# A nanobody against a DUF6504 domain-containing protein

Target, a DUF6504 domain-containing protein from Chloroflexota: MRKKTYDEPIEVQKKRFGYFPQTFLWRGRRYDVHAVERCWTVSRGRLRRRVQRLCFRVRCAEGTFDLYQDLVGNTWHLEKVLTR

Starting nanobody, numbered sequentially along the chain: QVQLQESGGGLVQAGGSLRLSCTTSGFTSDIQPVSWFRQAPGEEREFVGAIFLVIGGAYYADSVKGRFTISRDNAKNTFYLQMNSLKTEDTAVYYCAAGRVISLGLEDGKNYQYWGQGTQVTVSS

All structures and binding effects here are computed, not measured.

## CDR2, CDR3 and the surface around target Tyr19 and Phe20

Round 1 mutates binder isoleucine 55 to alanine. Ile55, in CDR2, rests against target Tyr19, Phe20 and Leu54. In this binder, the mutation makes little difference to predicted binding, so the starting design remains the parent, the best design so far. Ala55 only grazes target Tyr19, Leu54 and Leu71. Binder Gln32 and Val54 take over from Ala58 in hydrogen bonding to target Tyr19, which may offset the lost packing.

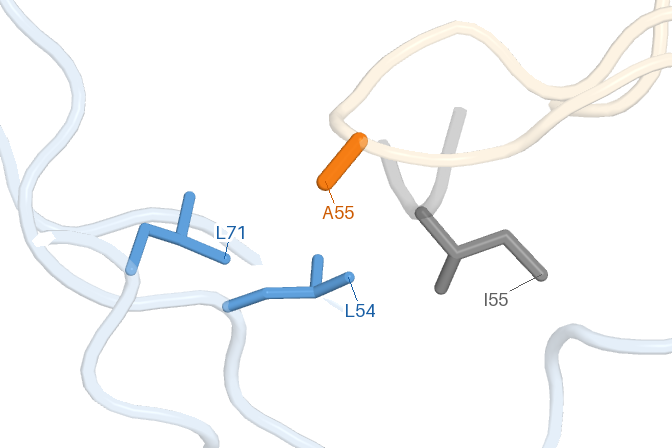
Isoleucine 55 to alanine near target Leu54 and Leu71, with the old side chain gray, the new one orange and target residues blue. Each close-up shows one of several predicted models, with close polar atoms joined by dashes; only those that persist from model to model count as bonds in the text.

Round 2 changes valine 101 to leucine and lysine 110 to arginine, CDR3 positions without lasting target contact. After these mutations, the binder is predicted to bind much as before, and neither is kept. Leu101 reaches target Cys39, apparently to little effect, while Arg110 stays unengaged.

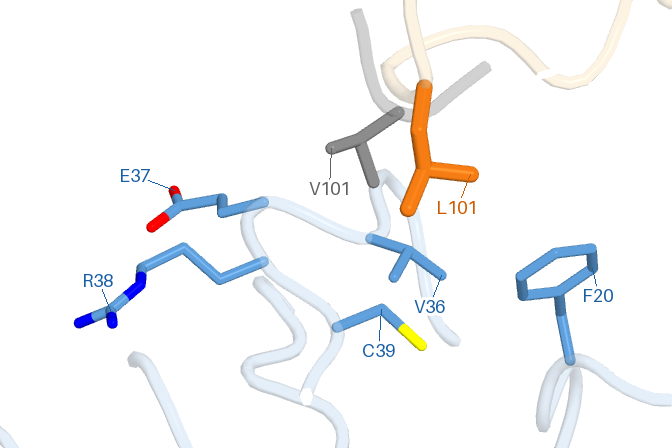
Valine 101 to leucine, with target Phe20 and Val36 through Cys39.

Round 3 changes serine 103 to leucine and glycine 105 to phenylalanine in CDR3. Ser103 lies against target Phe20 and Val36 and hydrogen bonds to the latter's backbone; Gly105 skims target Phe17. The predicted consequence for complex formation is essentially no difference, and the parent stays. Leu103 keeps the packing but has no hydroxyl for the bond, and Phe105 finds no stable partner. Extra hydrophobic surface may compensate for the missing bond.

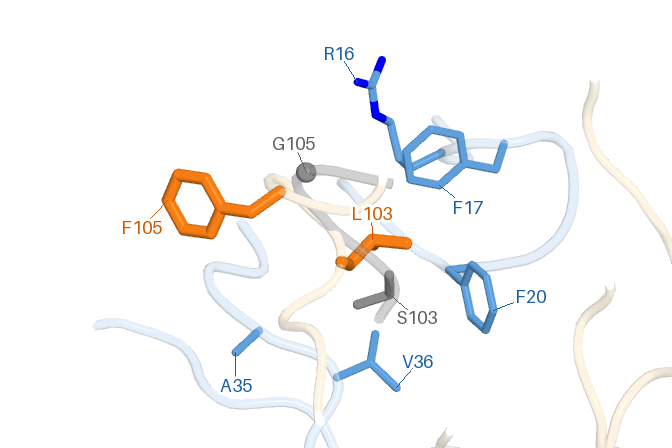
Serine 103 to leucine and glycine 105 to phenylalanine, with target Phe17, Phe20 and Val36.

Round 4 mutates phenylalanine 52 to isoleucine. This CDR2 ring sits against an aromatic cluster on the target: Phe17, Tyr19 and Phe20. Were the binder to take on this mutation, the expected result would be a loss of binding, so it is dropped. The variant cannot be placed reliably on the target. A branched side chain probably substitutes poorly for a broad, flat ring among other rings.

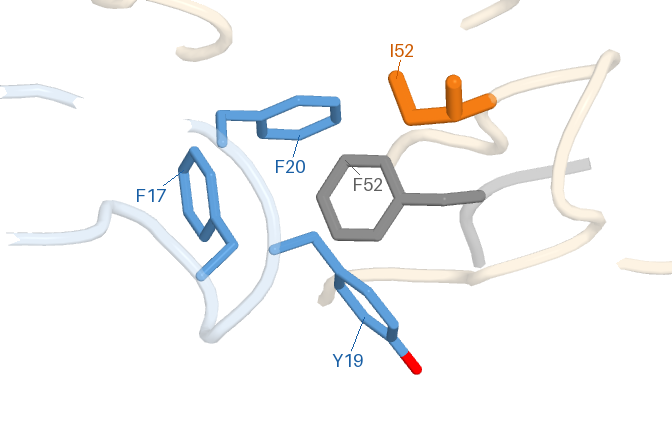
Phenylalanine 52 to isoleucine, with target Phe17, Tyr19 and Phe20.

Round 5 changes isoleucine 55 to methionine and leucine 104 to tryptophan. Ile55 touches target Tyr19, Phe20 and Leu54, while Leu104, in CDR3, touches target Arg16 and His34. In this binder, the pair reduces predicted binding and is discarded. Met55 loses target Phe20, and Trp104 keeps target Arg16 but trades His34 for Ala35. Since position 55 tolerates alanine, the bulky tryptophan is a plausible cause, though neither mutation is tested alone.

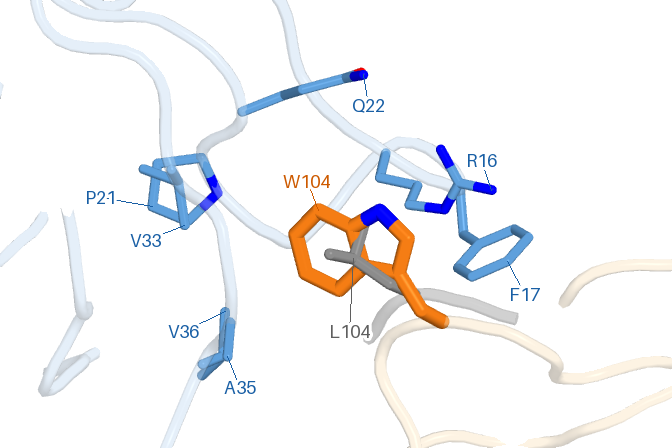
Leucine 104 to tryptophan, with target Arg16, Pro21 and Ala35.

Round 6 changes phenylalanine 52 to arginine and valine 54 to leucine in CDR2. Phe52 meets the aromatic cluster, and Val54 meets target Cys39 and Trp40. After these mutations, the binder is predicted to bind far more loosely, and the parent stands. No dependable bound structure emerges. Placing a charge against the cluster may be costly, but the larger Leu54 could also contribute.

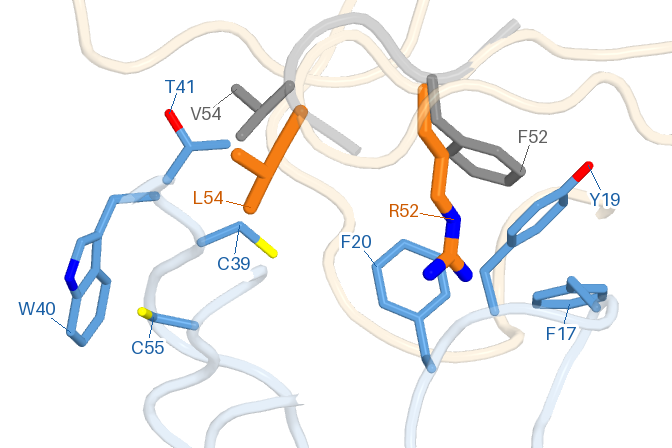
Phenylalanine 52 to arginine and valine 54 to leucine, overlaid on the parent's pose near target Phe17, Tyr19, Phe20, Cys39 and Trp40.

## CDR3 and the target strand around Val36

Round 7 changes alanine 58 to lysine in CDR2, and valine 101 to isoleucine, leucine 104 to tyrosine and tyrosine 112 to tryptophan in CDR3. The Ala58 backbone bonds to target Tyr19, Leu104 touches target Arg16 and His34, and the others have no regular partner. The predicted consequence for complex formation is a large gain, and this variant becomes the parent.

Tyr104 nestles among target Arg16, Phe20 through Gln22, and Val33 through Val36. Its hydroxyl bonds to the backbone of target Pro21, and its own backbone bonds to target Arg16 and the His34 backbone. Binder Ile102 gains a backbone-to-backbone bond with target Val36, though Ser103 stops packing there. Binder Gln32 now leans on target Arg38 and bonds to the Cys39 backbone. Ile101 meets target Glu37, Lys58 preserves the existing bond, and Trp112 remains unengaged. A ring with a polar tip seems well suited to position 104, although the mutations' contributions cannot be separated.

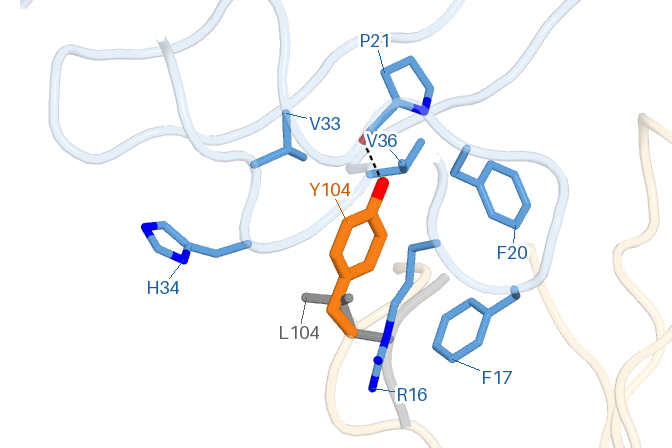
Leucine 104 to tyrosine, with target Arg16, Phe20, Pro21, His34 and Val36.

Round 8 changes glycine 57 to asparagine in CDR2 and isoleucine 102 to glutamate in CDR3. Gly57 brushes target Tyr19, while Ile102 covers target Phe20 and Val36 and pairs with the latter's backbone. Were the binder to adopt both, the expected result would be a large loss of binding, so neither carries forward. The binder shifts: Asn57 bonds to the backbone of target Phe17 and Gly18, Glu102 merely skims target Val36 and Glu37, and binder Gln32 loses its hold. A carboxylate probably suits this hydrophobic patch poorly, though Asn57 may also drive the shift.

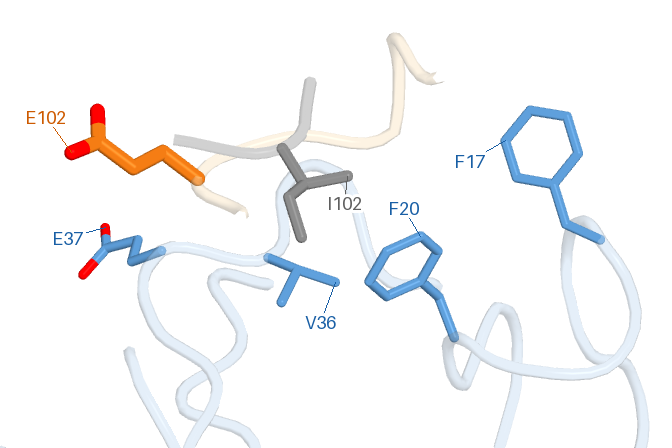
Isoleucine 102 to glutamate, with target Phe20, Val36 and Glu37.

Round 9 mutates glutamate 107 to glycine, at a CDR3 position with no persistent target contact. In this binder, the mutation sharply reduces predicted binding and is dropped. Gly107 is equally unengaged, yet binder Gln32 lets go of target Arg38 and Cys39, and binder Ile101 of target Glu37. Glycine's flexibility may unsettle the loop shape that supports those contacts.

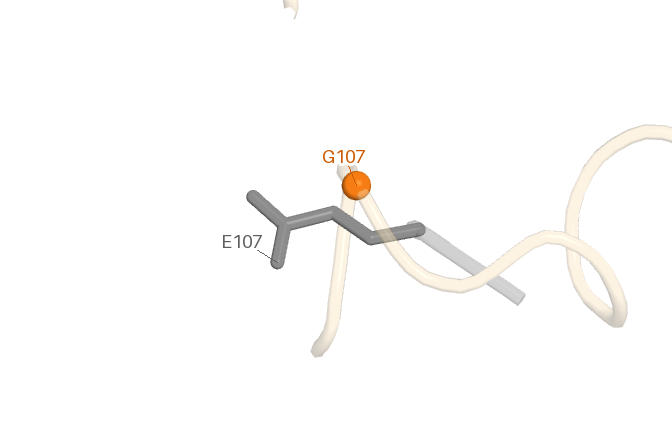
Glutamate 107 to glycine, with no target residue near enough to draw.

Round 10 mutates arginine 100 to asparagine in CDR3. Arg100 makes only glancing contact with target Glu37. After the mutation, the binder is expected to bind much more loosely, and the parent is retained. Asn100 has no lasting partner, binder Gln32 again disengages, and binder Ile102 loses its bond to target Val36. Arginine may brace the loop or attract the target's glutamate from a distance.

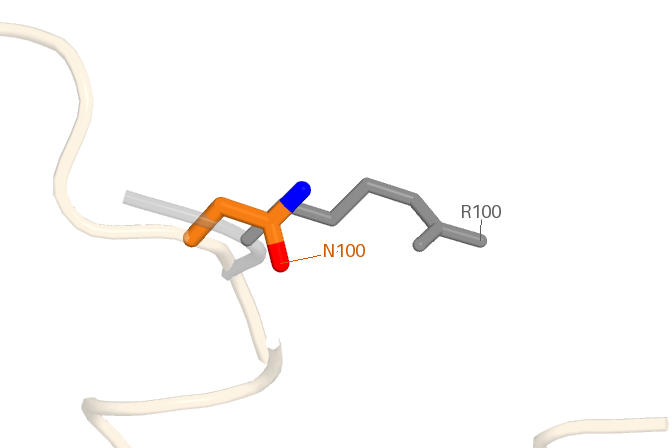
Arginine 100 to asparagine, with no target residue within drawing range.

Round 11 changes phenylalanine 52 to isoleucine and tyrosine 104 to arginine. Phe52 meets the aromatic cluster, and Tyr104 fills the site around target Arg16, Pro21 and His34. The predicted consequence for complex formation is a large loss, and both are discarded. The bound structure is too uncertain to interpret. Ile52 is already unfavorable alone in round 4, and Arg104 may add repulsion from target Arg16.

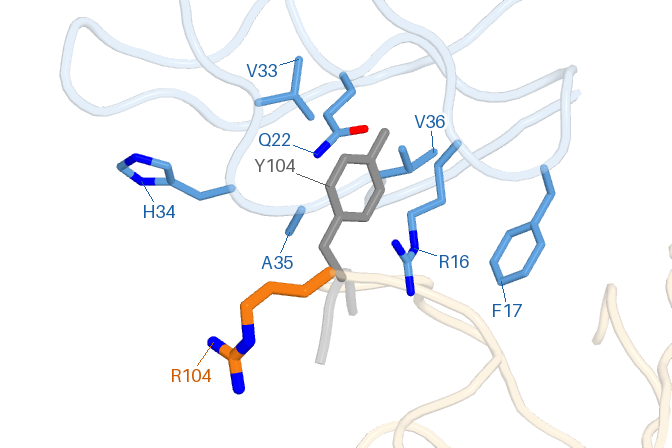
Tyrosine 104 to arginine, with target Arg16, Gln22 and His34.

## The binder's loops, at the rim and the center

Round 12 changes glycine 99 to serine and glycine 105 to lysine, neither of which holds onto the target. Were the binder to take on this CDR3 pair, the expected result would be an improvement in binding, so it becomes part of the parent. Neither new residue engages the target, leaving the gain unexplained by contacts. Replacing glycines may stiffen the loop.

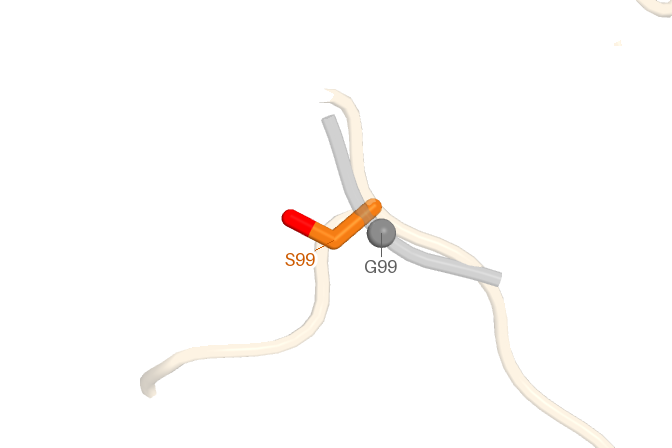
Glycine 99 to serine, with no target residue close enough to show.

Round 13 changes lysine 58 to alanine, isoleucine 101 to valine, tyrosine 104 to leucine and lysine 105 to glycine, restoring their starting identities. Lys58 bonds to target Tyr19, Ile101 touches target Glu37, Tyr104 fills its site, and Lys105 has no partner. In this binder, the reversions greatly reduce predicted binding and are not kept. Leu104 holds only target Arg16, Gln22 and Val33, without the bonds to Pro21 and His34, while Ala58 and Val101 make only faint contact. A new salt bridge from binder Glu107 to target Arg16 apparently cannot compensate. This supports a role for Tyr104 without isolating it.

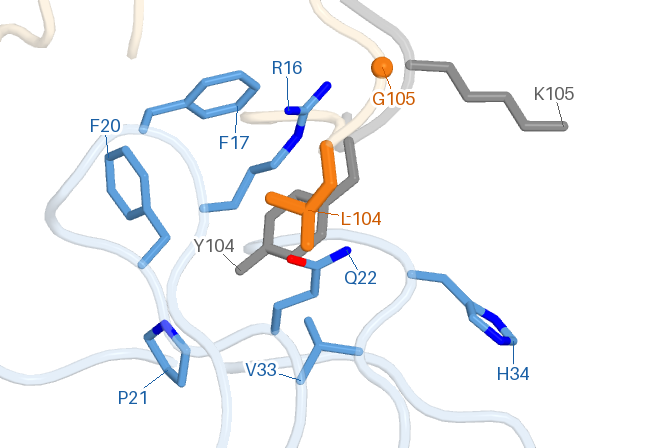
Tyrosine 104 to leucine and lysine 105 to glycine, with target Arg16, Pro21, Gln22, Val33 and His34.

Round 14 mutates proline 33 to valine, at a CDR1 position without sustained target contact. After the mutation, the binder is predicted to bind tighter and becomes the parent. Binder Val33 also stays unengaged, so contacts offer no explanation. Removing proline's backbone constraint might help neighboring Gln32 settle.

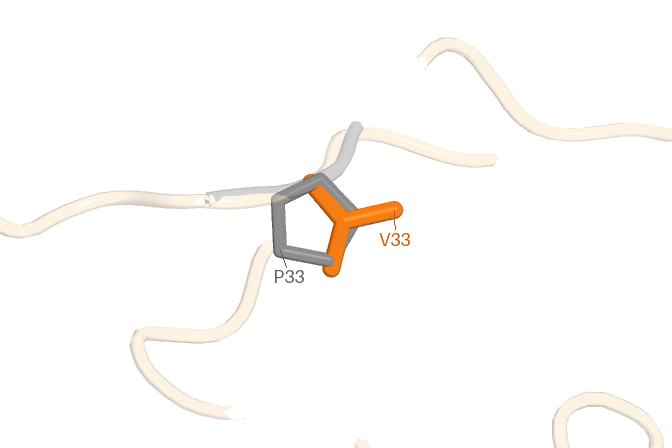
Proline 33 to valine, with no target residue near enough to appear.

Round 15 changes lysine 58 to proline and isoleucine 101 to leucine. The Lys58 backbone bonds to target Tyr19, and in this parent Ile101 only brushes target Ala35, Val36, Glu37 and Arg59. The predicted consequence for complex formation is little difference, so the parent stays. Pro58, which has no amide hydrogen, loses the bond, and binder Phe52 parts from target Tyr19. However, Leu101 settles against target Ala35, Glu37 and Arg59, and binder Ile55 reaches target Cys39, Thr41 and Phe56. Gains and losses plausibly cancel.

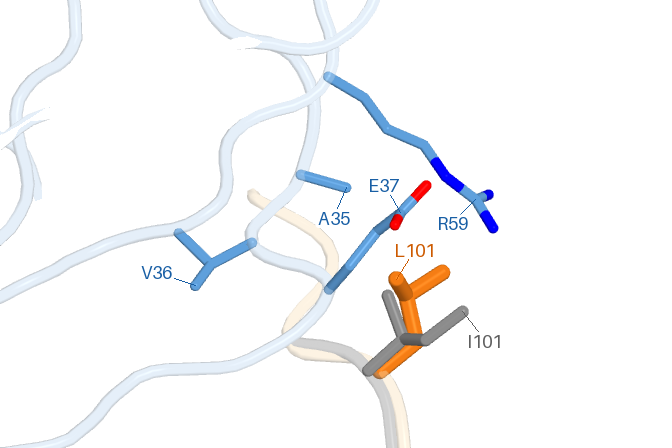
Isoleucine 101 to leucine, with target Ala35, Val36, Glu37 and Arg59.

Round 16 changes phenylalanine 52 to asparagine and isoleucine 101 to leucine. Phe52 spans the aromatic cluster, while Ile101 skims the surface around target Glu37. Were the binder to adopt both, the expected result would be a large loss of binding, so the parent stands. Asn52 reaches only target Tyr19, and Leu101 has no stable contact. Binder Lys58 loses its bond, and binder Tyr104 its packing against target His34 and Ala35. Because Leu101 appears in the neutral variants of rounds 2 and 15, the small, polar Asn52 is the likelier cause.

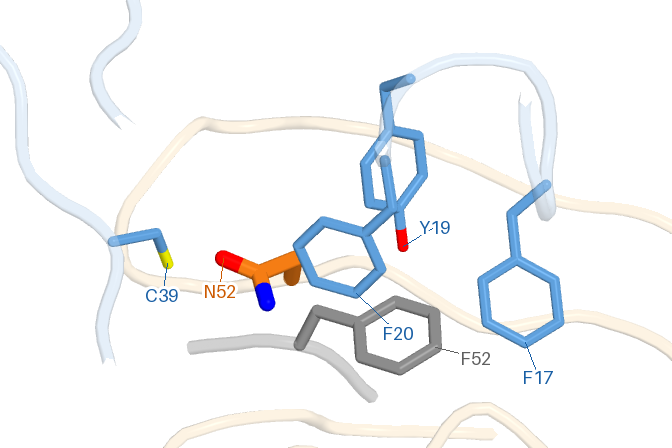
Phenylalanine 52 to asparagine, with target Phe17, Tyr19, Phe20 and Cys39.

## The whole interface

The best design is the parent from round 14, carrying Val33, Lys58, Ser99, Ile101, Tyr104, Lys105 and Trp112. It is predicted to bind far better than the start, with a confidently modelled interface.

Final nanobody: QVQLQESGGGLVQAGGSLRLSCTTSGFTSDIQVVSWFRQAPGEEREFVGAIFLVIGGKYYADSVKGRFTISRDNAKNTFYLQMNSLKTEDTAVYYCAASRIISYKLEDGKNWQYWGQGTQVTVSS

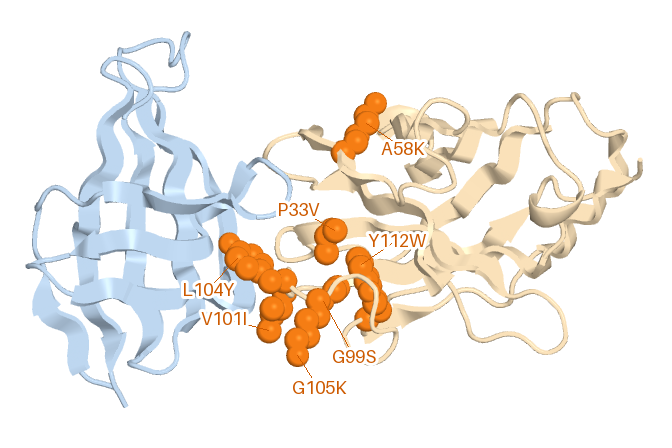
The final complex, with the target pale blue, the binder pale orange and side chains that differ from the start as orange spheres.

The predictions favor a binder with two aromatic anchors: phenylalanine at 52 against target Phe17, Tyr19 and Phe20, and, judging from combined mutations, tyrosine at 104, where its hydroxyl reaches the backbone of target Pro21. They also favor hydrophobic Ile102 against target Phe20 and Val36, backbone pairing with target His34 and Val36, and a Gln32 bond to target Cys39. Binder Val54, Ile55, Tyr59 and Leu106 supply the surrounding packing, and positions 55, 101 and 103 allow some variation.

The predictions argue against aliphatic or polar replacements at binder position 52 and, less directly, against charge at 102 or 104 and leucine or tryptophan at 104. Away from the close contacts, they favor keeping Arg100, Glu107, Val33 and the pair Ser99 and Lys105, which may shape the loops that present the anchors.